# A nanobody against a Giesbergeria PAP2 superfamily protein

The surface under review, on a PAP2 superfamily protein from Giesbergeria, combined a helical face of charged and hydrophobic residues with a neighbouring tryptophan-bearing loop. A 116-residue nanobody covered it. Nothing was measured: all structures and outcomes were computed.

Target sequence: MASHHRILAAATVAFTALSASALAQAGCITTGFTPTLPAPPADDWADAQRLKLMQELRTPERVAAIRAEEYDPTPKFWAAAGLQAKDHPELERQITVAQKEAEKITLILKDFYARKRPNTADSSLSTVVSVPWHASYPSGHATQSMLTAFVLGAAVPSAAPALKHLAIDVAHGREIAGLHYASDTQAGFELARQIWDALDAACKPKALPKYHIAEFERDALPQIFQP

Starting nanobody: QVQLQESGGGLVQPGGSLRLSCAASGDISAIRAMGWYRQSPGKQRELVATIGRRGGTDHVYSVKGRFTISRENAKNAWYLQMNSLKPEDTGVYYCHAGIGLHVQSWGQGTQVTVSS

Modelled complex:
């Protein structure tokens, strides 16, 4: 069997086109922050082949879970942290701030790269949820969910591994749903890390009292997102 | 807040044409993209076409070559020209304004019915 894959070299280009003032916000982000993400693949073929295989994961149960996450998966993260948002209003504000910063930066990048969604680029790819109005790259769910996991993981270090796994699962669901390529997801996770690193320390939670500091697992994606 | 009002739906024979219109009012400067979604009975609302602030358009594959989104900035309005209509295009068409990653506004919907 001819198994030689077509590997198109992904051009790793630092994102430098936006001015510091276009990305700078009053509040929590370091002035002059500019994301450094790879450009989306020049050719979607390899990503599209992966998505065709991922459509096989659309059991009724998986699709129902994916639809429940479509609007706002944040409540699942509170549950995974073992907390109720009503008991932690400052932490809730910190999550909201982080998600809003991610929203602004993600929308700027989506407009800049203008990557078409899988179902508009390839007629054999279908969707099981409504396609959002904004572009494919980077994934907003991946960025906001991973950033939410980082915020709650700082507050509850023992929950950080479970929170990261949840963020990966939420983002994976968007690929199964046909909304995102794996490269959109990977860029979203990297963007979340860069945003987290750029957040002012005052905007990050301290560990809550009476919680033990747990060792964080290394930040590794599931094997299905890493070759 | 952004308010949207659609018009132009109706009953049409296969192969026919319709033009949908949407007028926006309120906080127009918050709109990042304008668009149309549709919903067939028993199905999820699906994106049909979008047009961005800079005029870039995108259409889902099933309507490419048949539908054209356009806008008229002076009137804060956008349009969906639907040609070569098919029975599977039947549904409620919603005007849409994209504002944030998870923030958007909808019109009330206008029925399009394509049947012989």
């Amino acid at each position: 069997m001819a198994s030689h894959h077509r590997i198109l070299a992904a051009a790793t280009v630092a994102f430098t086109a936006l001015s510091a003032s276009a990305l700078a916000q009053a509040g929590c982000i370091t002035t002059g922050f500019t994301p450094t993400l790879p450009a989306p693949p020049a050719d979607d073929w390899a990503d599209a082949q992966r998505l065709k295989l991922m459509q096989e994961l659309r059991t009724p149960e998986r699709v129902a879970a994916i639809r429940a996450e479509e609007y706002d998966p944040t409540p699942k993260f509170w549950a995974a942290a073992g907390l109720q948002a009503k008991d932690h209003p400052e932490l809730e504000r910190q999550i909201t701030v982080a998600q809003k910063e991610a929203e602004k930066i993600t929308l700027i990048l989506k407009d800049f790269y203008a990557r078409k969604r899988p179902n508009t680029a390839d007629s054999s790819l279908s969707t099981v949820v409504s396609v959002p109005w904004h572009a494919s790259y980077p994934s907003g769910h991946a960025t906001q969910s991973m950033l939410t996991a980082f915020v709650l993981g700082a507050a509850v270090p023992s929950a950080a591994p479970a929170l990261k796994h949840l963020a990966i699962d939420v983002a994976h669901g968007r690929e199964i749903a046909g909304l995102h390529y794996a490269s959109d997801t990977q860029a979203g996770f990297e963007l979340a890390r860069q945003i987290w690193d750029a957040l002012d320390a005052a905007c990050k939670p301290k560990a809550l009292p009476k919680y033990h500091i747990a060792e964080f697992e290394r930040d590794a994606l599931p094997q299905i997102f890493q070759p | 807040q952004v308010q949207l009002q659609e018009s132009g739906g109706g009953l049409v024979q296969p192969g026919g044409s319709l033009r949908l219109s949407c007028a926006a009012s309120g906080d127009i400067s918050a709109i990042r993209a304008m668009g149309w979604y549709r919903q067939s009975p028993g199905k999820q609302r699906e994106l049909v076409a979008t047009i961005g602030r800079r005029g870039g358009t995108d259409h889902v594959y099933s309507v490419k070559g048949r539908f054209t989104i356009s806008r008229e900035n002076a009137k804060n309005a956008w349009y969906l020209q639907m040609n070569s209509l098919k029975p599977e295009d039947t549904g409620v068409y919603y005007c849409h304004a994209g504002i944030g990653l998870h923030v958007q506004s909808w019109g009330q919907g206008t029925q399009v019915t394509v049947s012989s």

Numbering is sequential along each chain, with no antibody scheme, and all mutations are in the binder. Initially, binder R32, A33, T50 and H96 surrounded target W133, while Y37 and G100 hydrogen-bonded to that loop's backbone. Binder L101 lay against target E103, L107, K110, H134 and Q144. Salt bridges joined binder R32 to target D111 and binder D58 to target K116.

## 1. R32Y

According to the structural model, R32Y left binding essentially unaffected. This CDR1 tyrosine kept the arginine's packing against target L107 and W133 but lost its salt bridge to D111. Binder R54 took up that pairing, possibly compensating.

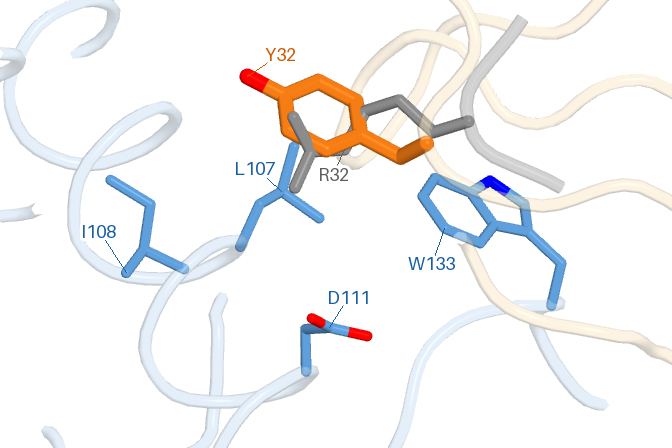
R32Y near target L107, D111 and W133, with the old side chain gray, the new one orange and target residues blue. Here and below, any dashes link polar atoms that lie close in one sampled model; the text follows the consensus of the predictions, so the two can differ.

## 2. R32I/G98F

With R32I/G98F introduced, predicted affinity fell sharply. The mutant could not be placed reliably, so its contacts were unknown. In CDR3, G98 had only grazed target W133; phenylalanine may have crowded the loop, but neither mutation was tested alone.

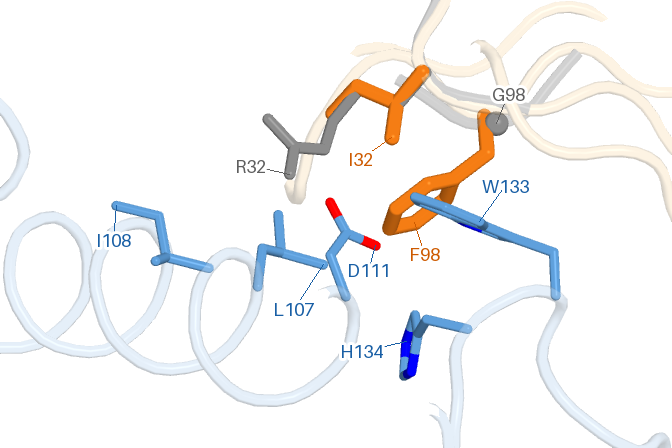
R32I/G98F overlaid on the lead's pose, near target L107, D111 and W133.

## 3. G100D

What G100D did to modelled binding was weaken it. The CDR3 glycine's backbone hydrogen bond to target W133 disappeared. Aspartate packed against target L107 and E103, but probably paid for bringing its negative charge so close to that glutamate.

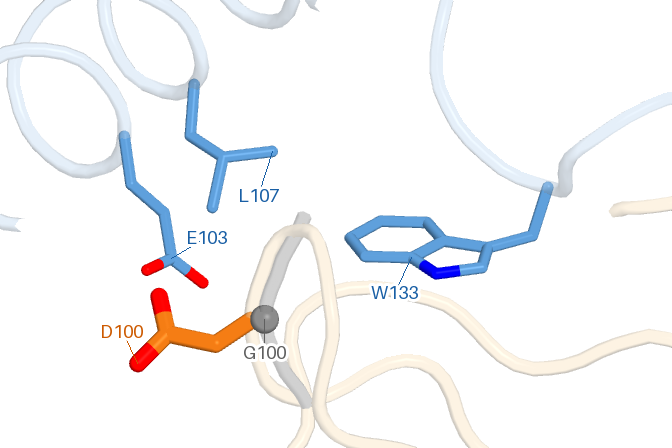
G100D beside target E103, L107 and W133.

## 4. D58Q

The computed verdict on D58Q was an equivalent binder. This CDR2 position gave up its salt bridge to target K116, while glutamine hydrogen-bonded to the R117 backbone and packed against R117 and T120. Neutral polar contacts apparently sufficed.

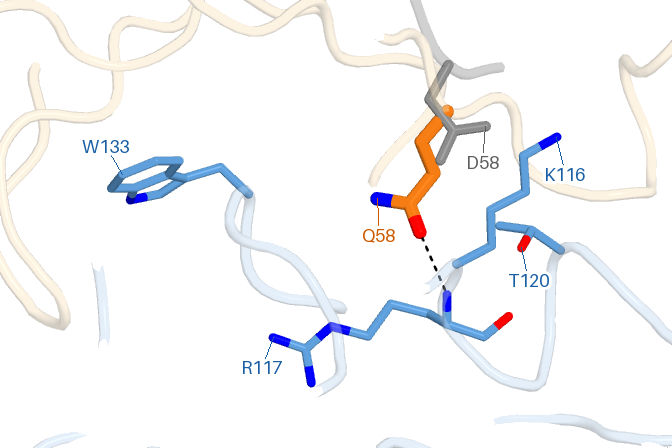
D58Q beside target K116, R117 and T120.

## 5. R32W/R54V

As a variant of the current lead, R32W/R54V was predicted to bind about equally well. Tryptophan lost the salt bridge to target D111 but added I108 to the L107 and W133 packing. In CDR2, V54 packed against target D111, which its predecessor had scarcely reached, and the binder backbone at 53 and 54 hydrogen-bonded to it. Binder L47 lost target V131 and binder D58 its salt bridge, so gains and losses may have cancelled.

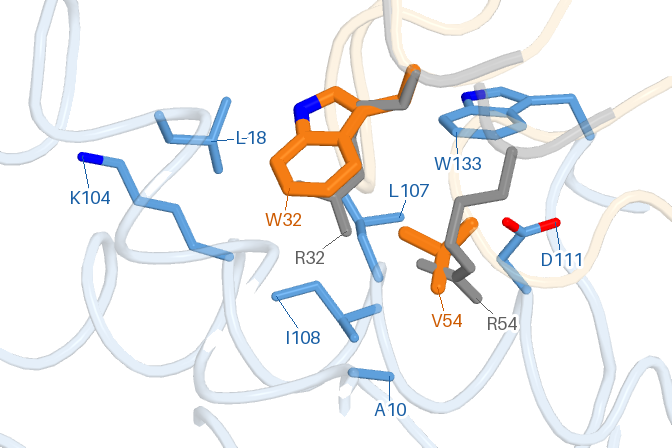
R32W/R54V near target L107, I108, D111 and W133, with the old binder overlaid on the new pose.

## 6. R32K/G100D

The model indicated that R32K/G100D decreased binding. Lysine retained target W133 but lost L107 and D111. Aspartate again sat near target E103 without the backbone bond to W133. Since G100D was unfavourable alone, it could account for the decline.

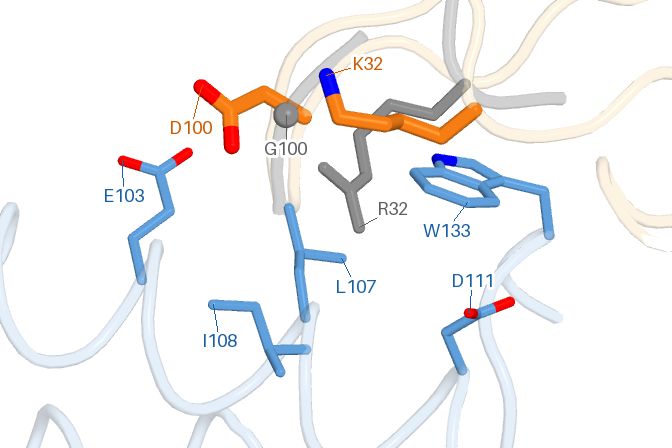
R32K/G100D near target E103, L107, D111 and W133.

## 7. L101E

With L101E in CDR3, computed affinity dropped. Glutamate hydrogen-bonded to target Q144 but lost leucine's packing against L107 and K110 and its backbone bonds to E103 and H134. Binder H102 also lost its bond to target Q144. A hydrophobic anchor had become an acid beside target E103, a likely double penalty.

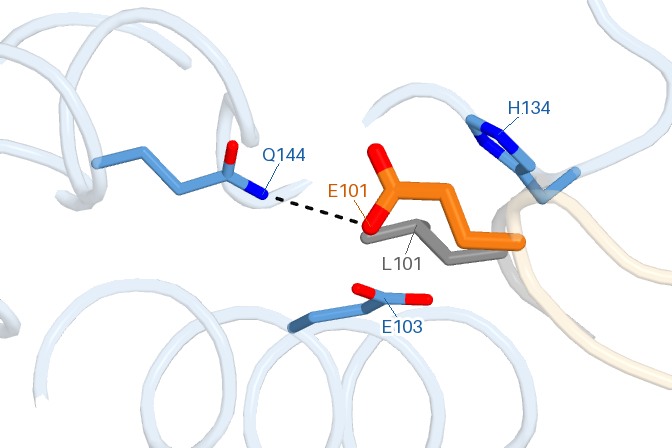
L101E near target E103, H134 and Q144, with the old binder overlaid on the new pose.

## 8. R32Y/D58Y

The predicted effect of R32Y/D58Y was to weaken binding greatly. No trustworthy pose emerged to show contacts. Because R32Y alone was tolerated, suspicion fell on the combination or on D58Y, which put a bulky ring where an acid had met target K116.

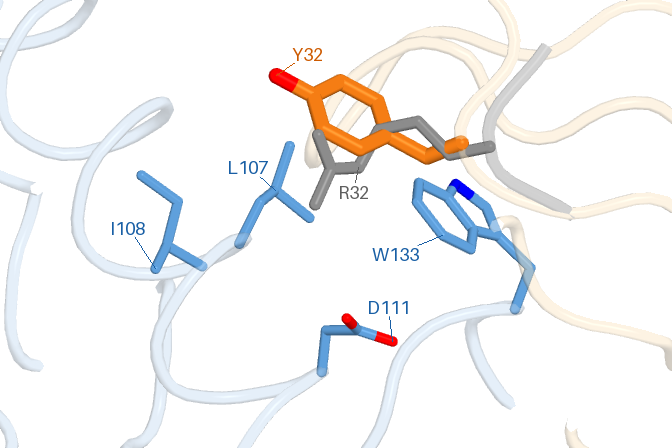
R32Y beside target L107, D111 and W133.

## 9. V103W

For V103W, the model's verdict was a comparable binder. Like valine, this CDR3 tryptophan only brushed target W133, so the extra bulk found little use. A salt bridge appeared between binder R54 and target D111 without evident benefit.

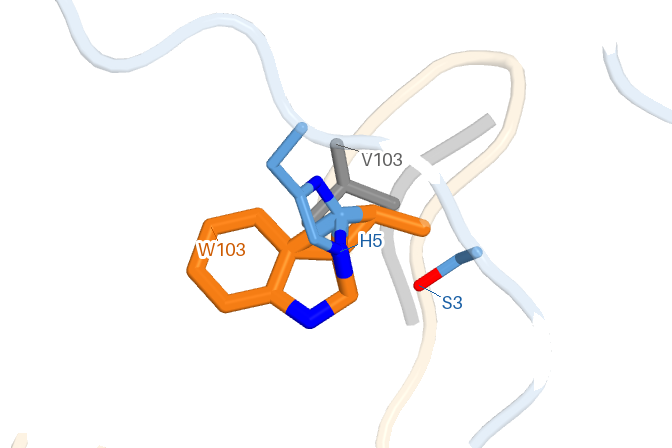
V103W with target S3 and H5.

## 10. V103D/Q104S

V103D/Q104S was predicted to be a stronger binder than the current lead, and replaced it. Both CDR3 positions stayed at the fringe of target W133, so the contacts did not explain the gain. Neither mutation could be credited separately.

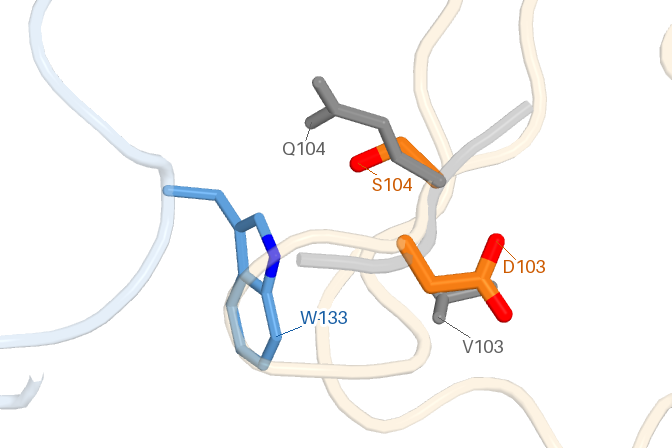
V103D/Q104S near target W133.

## 11. G52L/R53K

According to the model, G52L/R53K increased binding, and the pair was carried forward. Neither CDR2 position had held a stable contact. Now L52 packed against target D111, A114 and W133, the backbones of binder K53 and R54 bonded to target D111, and binder T50 bonded to the target W133 backbone. Leucine plausibly filled a vacant space, although it was not tested alone. The gain came despite losing the bonds from binder D58 to target K116 and binder H102 to target Q144.

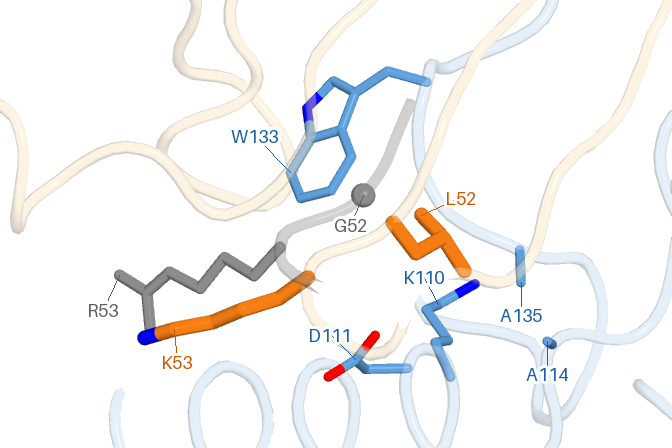
G52L/R53K near target D111, A114 and W133.

## 12. D58E/L101I

With D58E/L101I introduced, expected affinity fell steeply. Glutamate preserved aspartate's contacts with target K116, R117 and T120. Isoleucine lost packing against target Q144 and the backbone bond to H134. Binder L52 also lost target D111 and A114, and binder T50 its hydrogen bond, although R32 regained its salt bridge. Isoleucine's branching may have unsettled the fit, but the pair left the cause open.

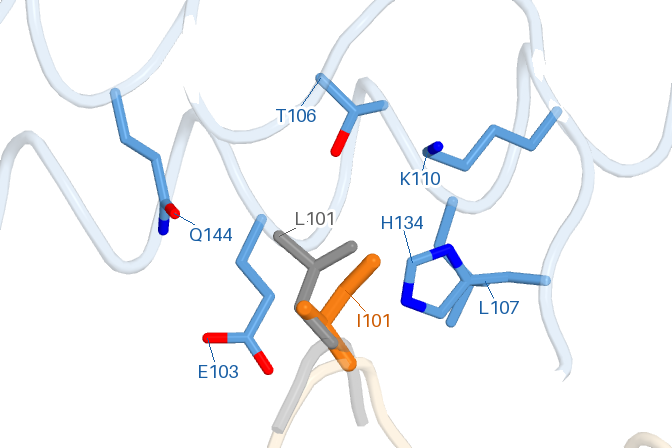
L101I among target E103, L107, K110, H134 and Q144.

## 13. T50V/H102F

What T50V/H102F did to predicted binding was leave it much as it was. Valine, lacking a hydroxyl, lost the CDR2 bond to the target W133 backbone. In CDR3, phenylalanine gave up histidine's bond to the target Y71 backbone but packed against Y71 and H141, perhaps offsetting the losses.

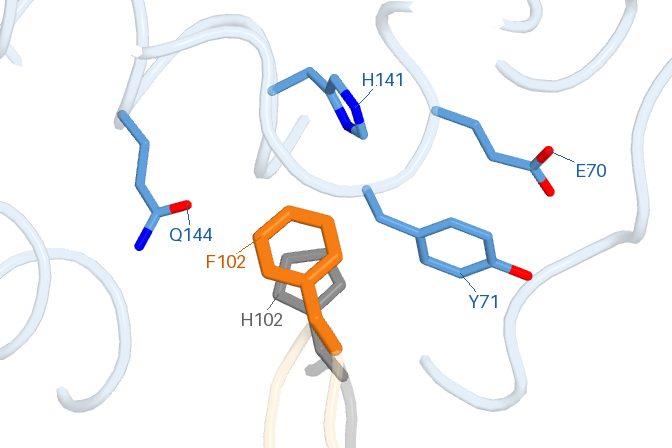
H102F near target Y71, H141 and Q144.

## 14. A33G

The computed verdict on A33G was an improved binder, which became the current lead. Removing this CDR1 methyl group reduced contact with target W133, and binder Y61 lost its packing against target T120. These losses did not explain the gain; extra room or backbone freedom might.

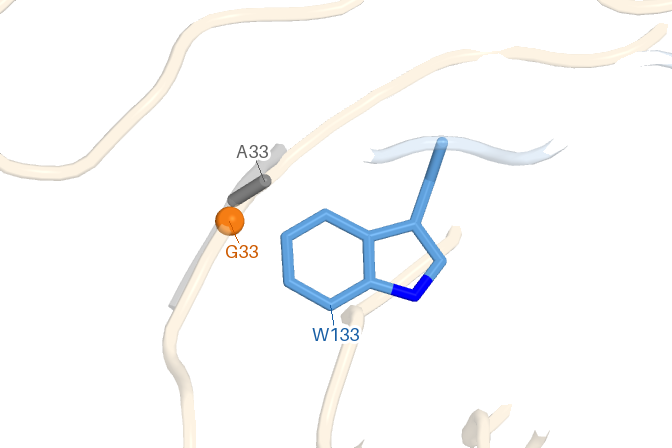
A33G beside target W133.

## 15. D58R/G100I

Relative to the current lead, D58R/G100I was predicted to be a far weaker binder. Its pose was too uncertain to interpret. Arginine might have been repelled by target K116 and R117, while isoleucine added bulk where glycine had bonded to target W133. Either could have contributed.

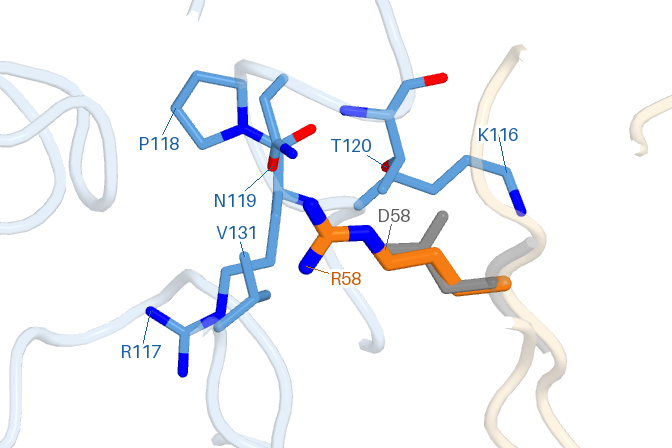
D58R overlaid on the lead's pose, near target K116, R117 and T120.

## 16. G98M/G100I

In the structural model, G98M/G100I greatly decreased binding. Again no dependable pose formed. Both CDR3 glycines had lain beside target W133, and large side chains may have crowded that site or distorted the binder loop.

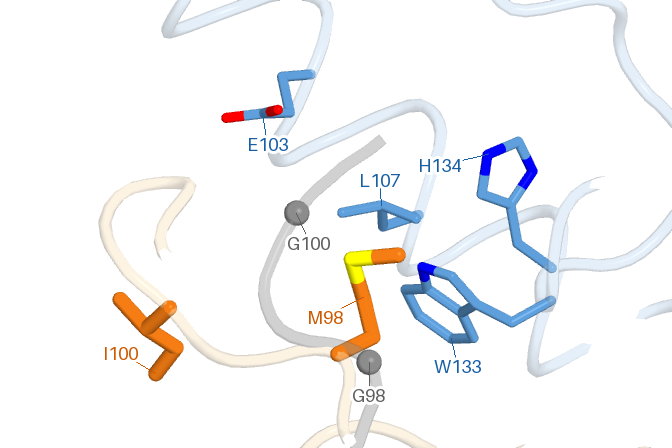
G98M/G100I overlaid on the lead's pose, near target E103, L107, W133 and H134.

## 17. R32G/S104R

With R32G/S104R introduced, predicted affinity held steady. Glycine surrendered the packing against target L107 and W133, while binder R104 reached target Y71. Binder L101, H102 and D103 gained contacts with target G140, Q144 and W133 respectively, possibly compensating.

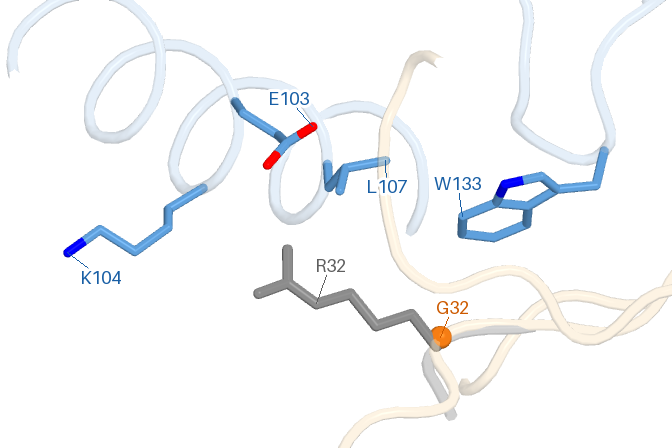
R32G near target E103, L107 and W133.

## The resulting design

The best design was the mutant from section 14, carrying A33G/G52L/R53K/V103D/Q104S. It was predicted to bind far better than the starting nanobody, with a confidently modelled interface.

Final nanobody: QVQLQESGGGLVQPGGSLRLSCAASGDISAIRGMGWYRQSPGKQRELVATILKRGGTDHVYSVKGRFTISRENAKNAWYLQMNSLKPEDTGVYYCHAGIGLHDSSWGQGTQVTVSS

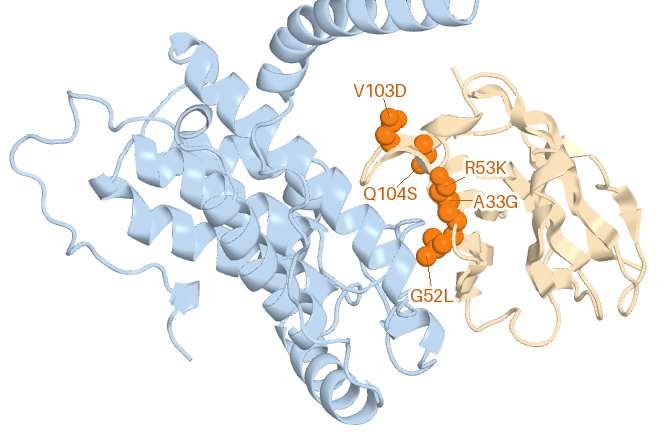
The final complex, with the target pale blue, the binder pale orange and side chains differing from the start as orange spheres.

## What the predictions favour

The predictions favoured surrounding target W133 with packing from binder R32, L52 and H96, and bonding its loop through Y37, T50 and G100. Leucine at binder 101 suited the patch around target L107 and H134. Leucine at 52, introduced with K53, accompanied backbone bonds from CDR2 to target D111. Near target K116, R117 and T120, a modest polar side chain, aspartate or glutamine, suited binder 58.

Glycine was favoured at binder 33 and looked safest at 98 and 100, although bulky replacements there were tested only in pairs. D103/S104 helped together for unexplained reasons. Binder 32 accepted varied side chains, and neither original salt bridge appeared essential.

The clearest thing to avoid was an acid at binder 100 or 101, beside target E103. Isoleucine at 101 and tyrosine, arginine or glutamate at 58 also warranted caution, each having appeared only in a pair predicted to bind much more weakly.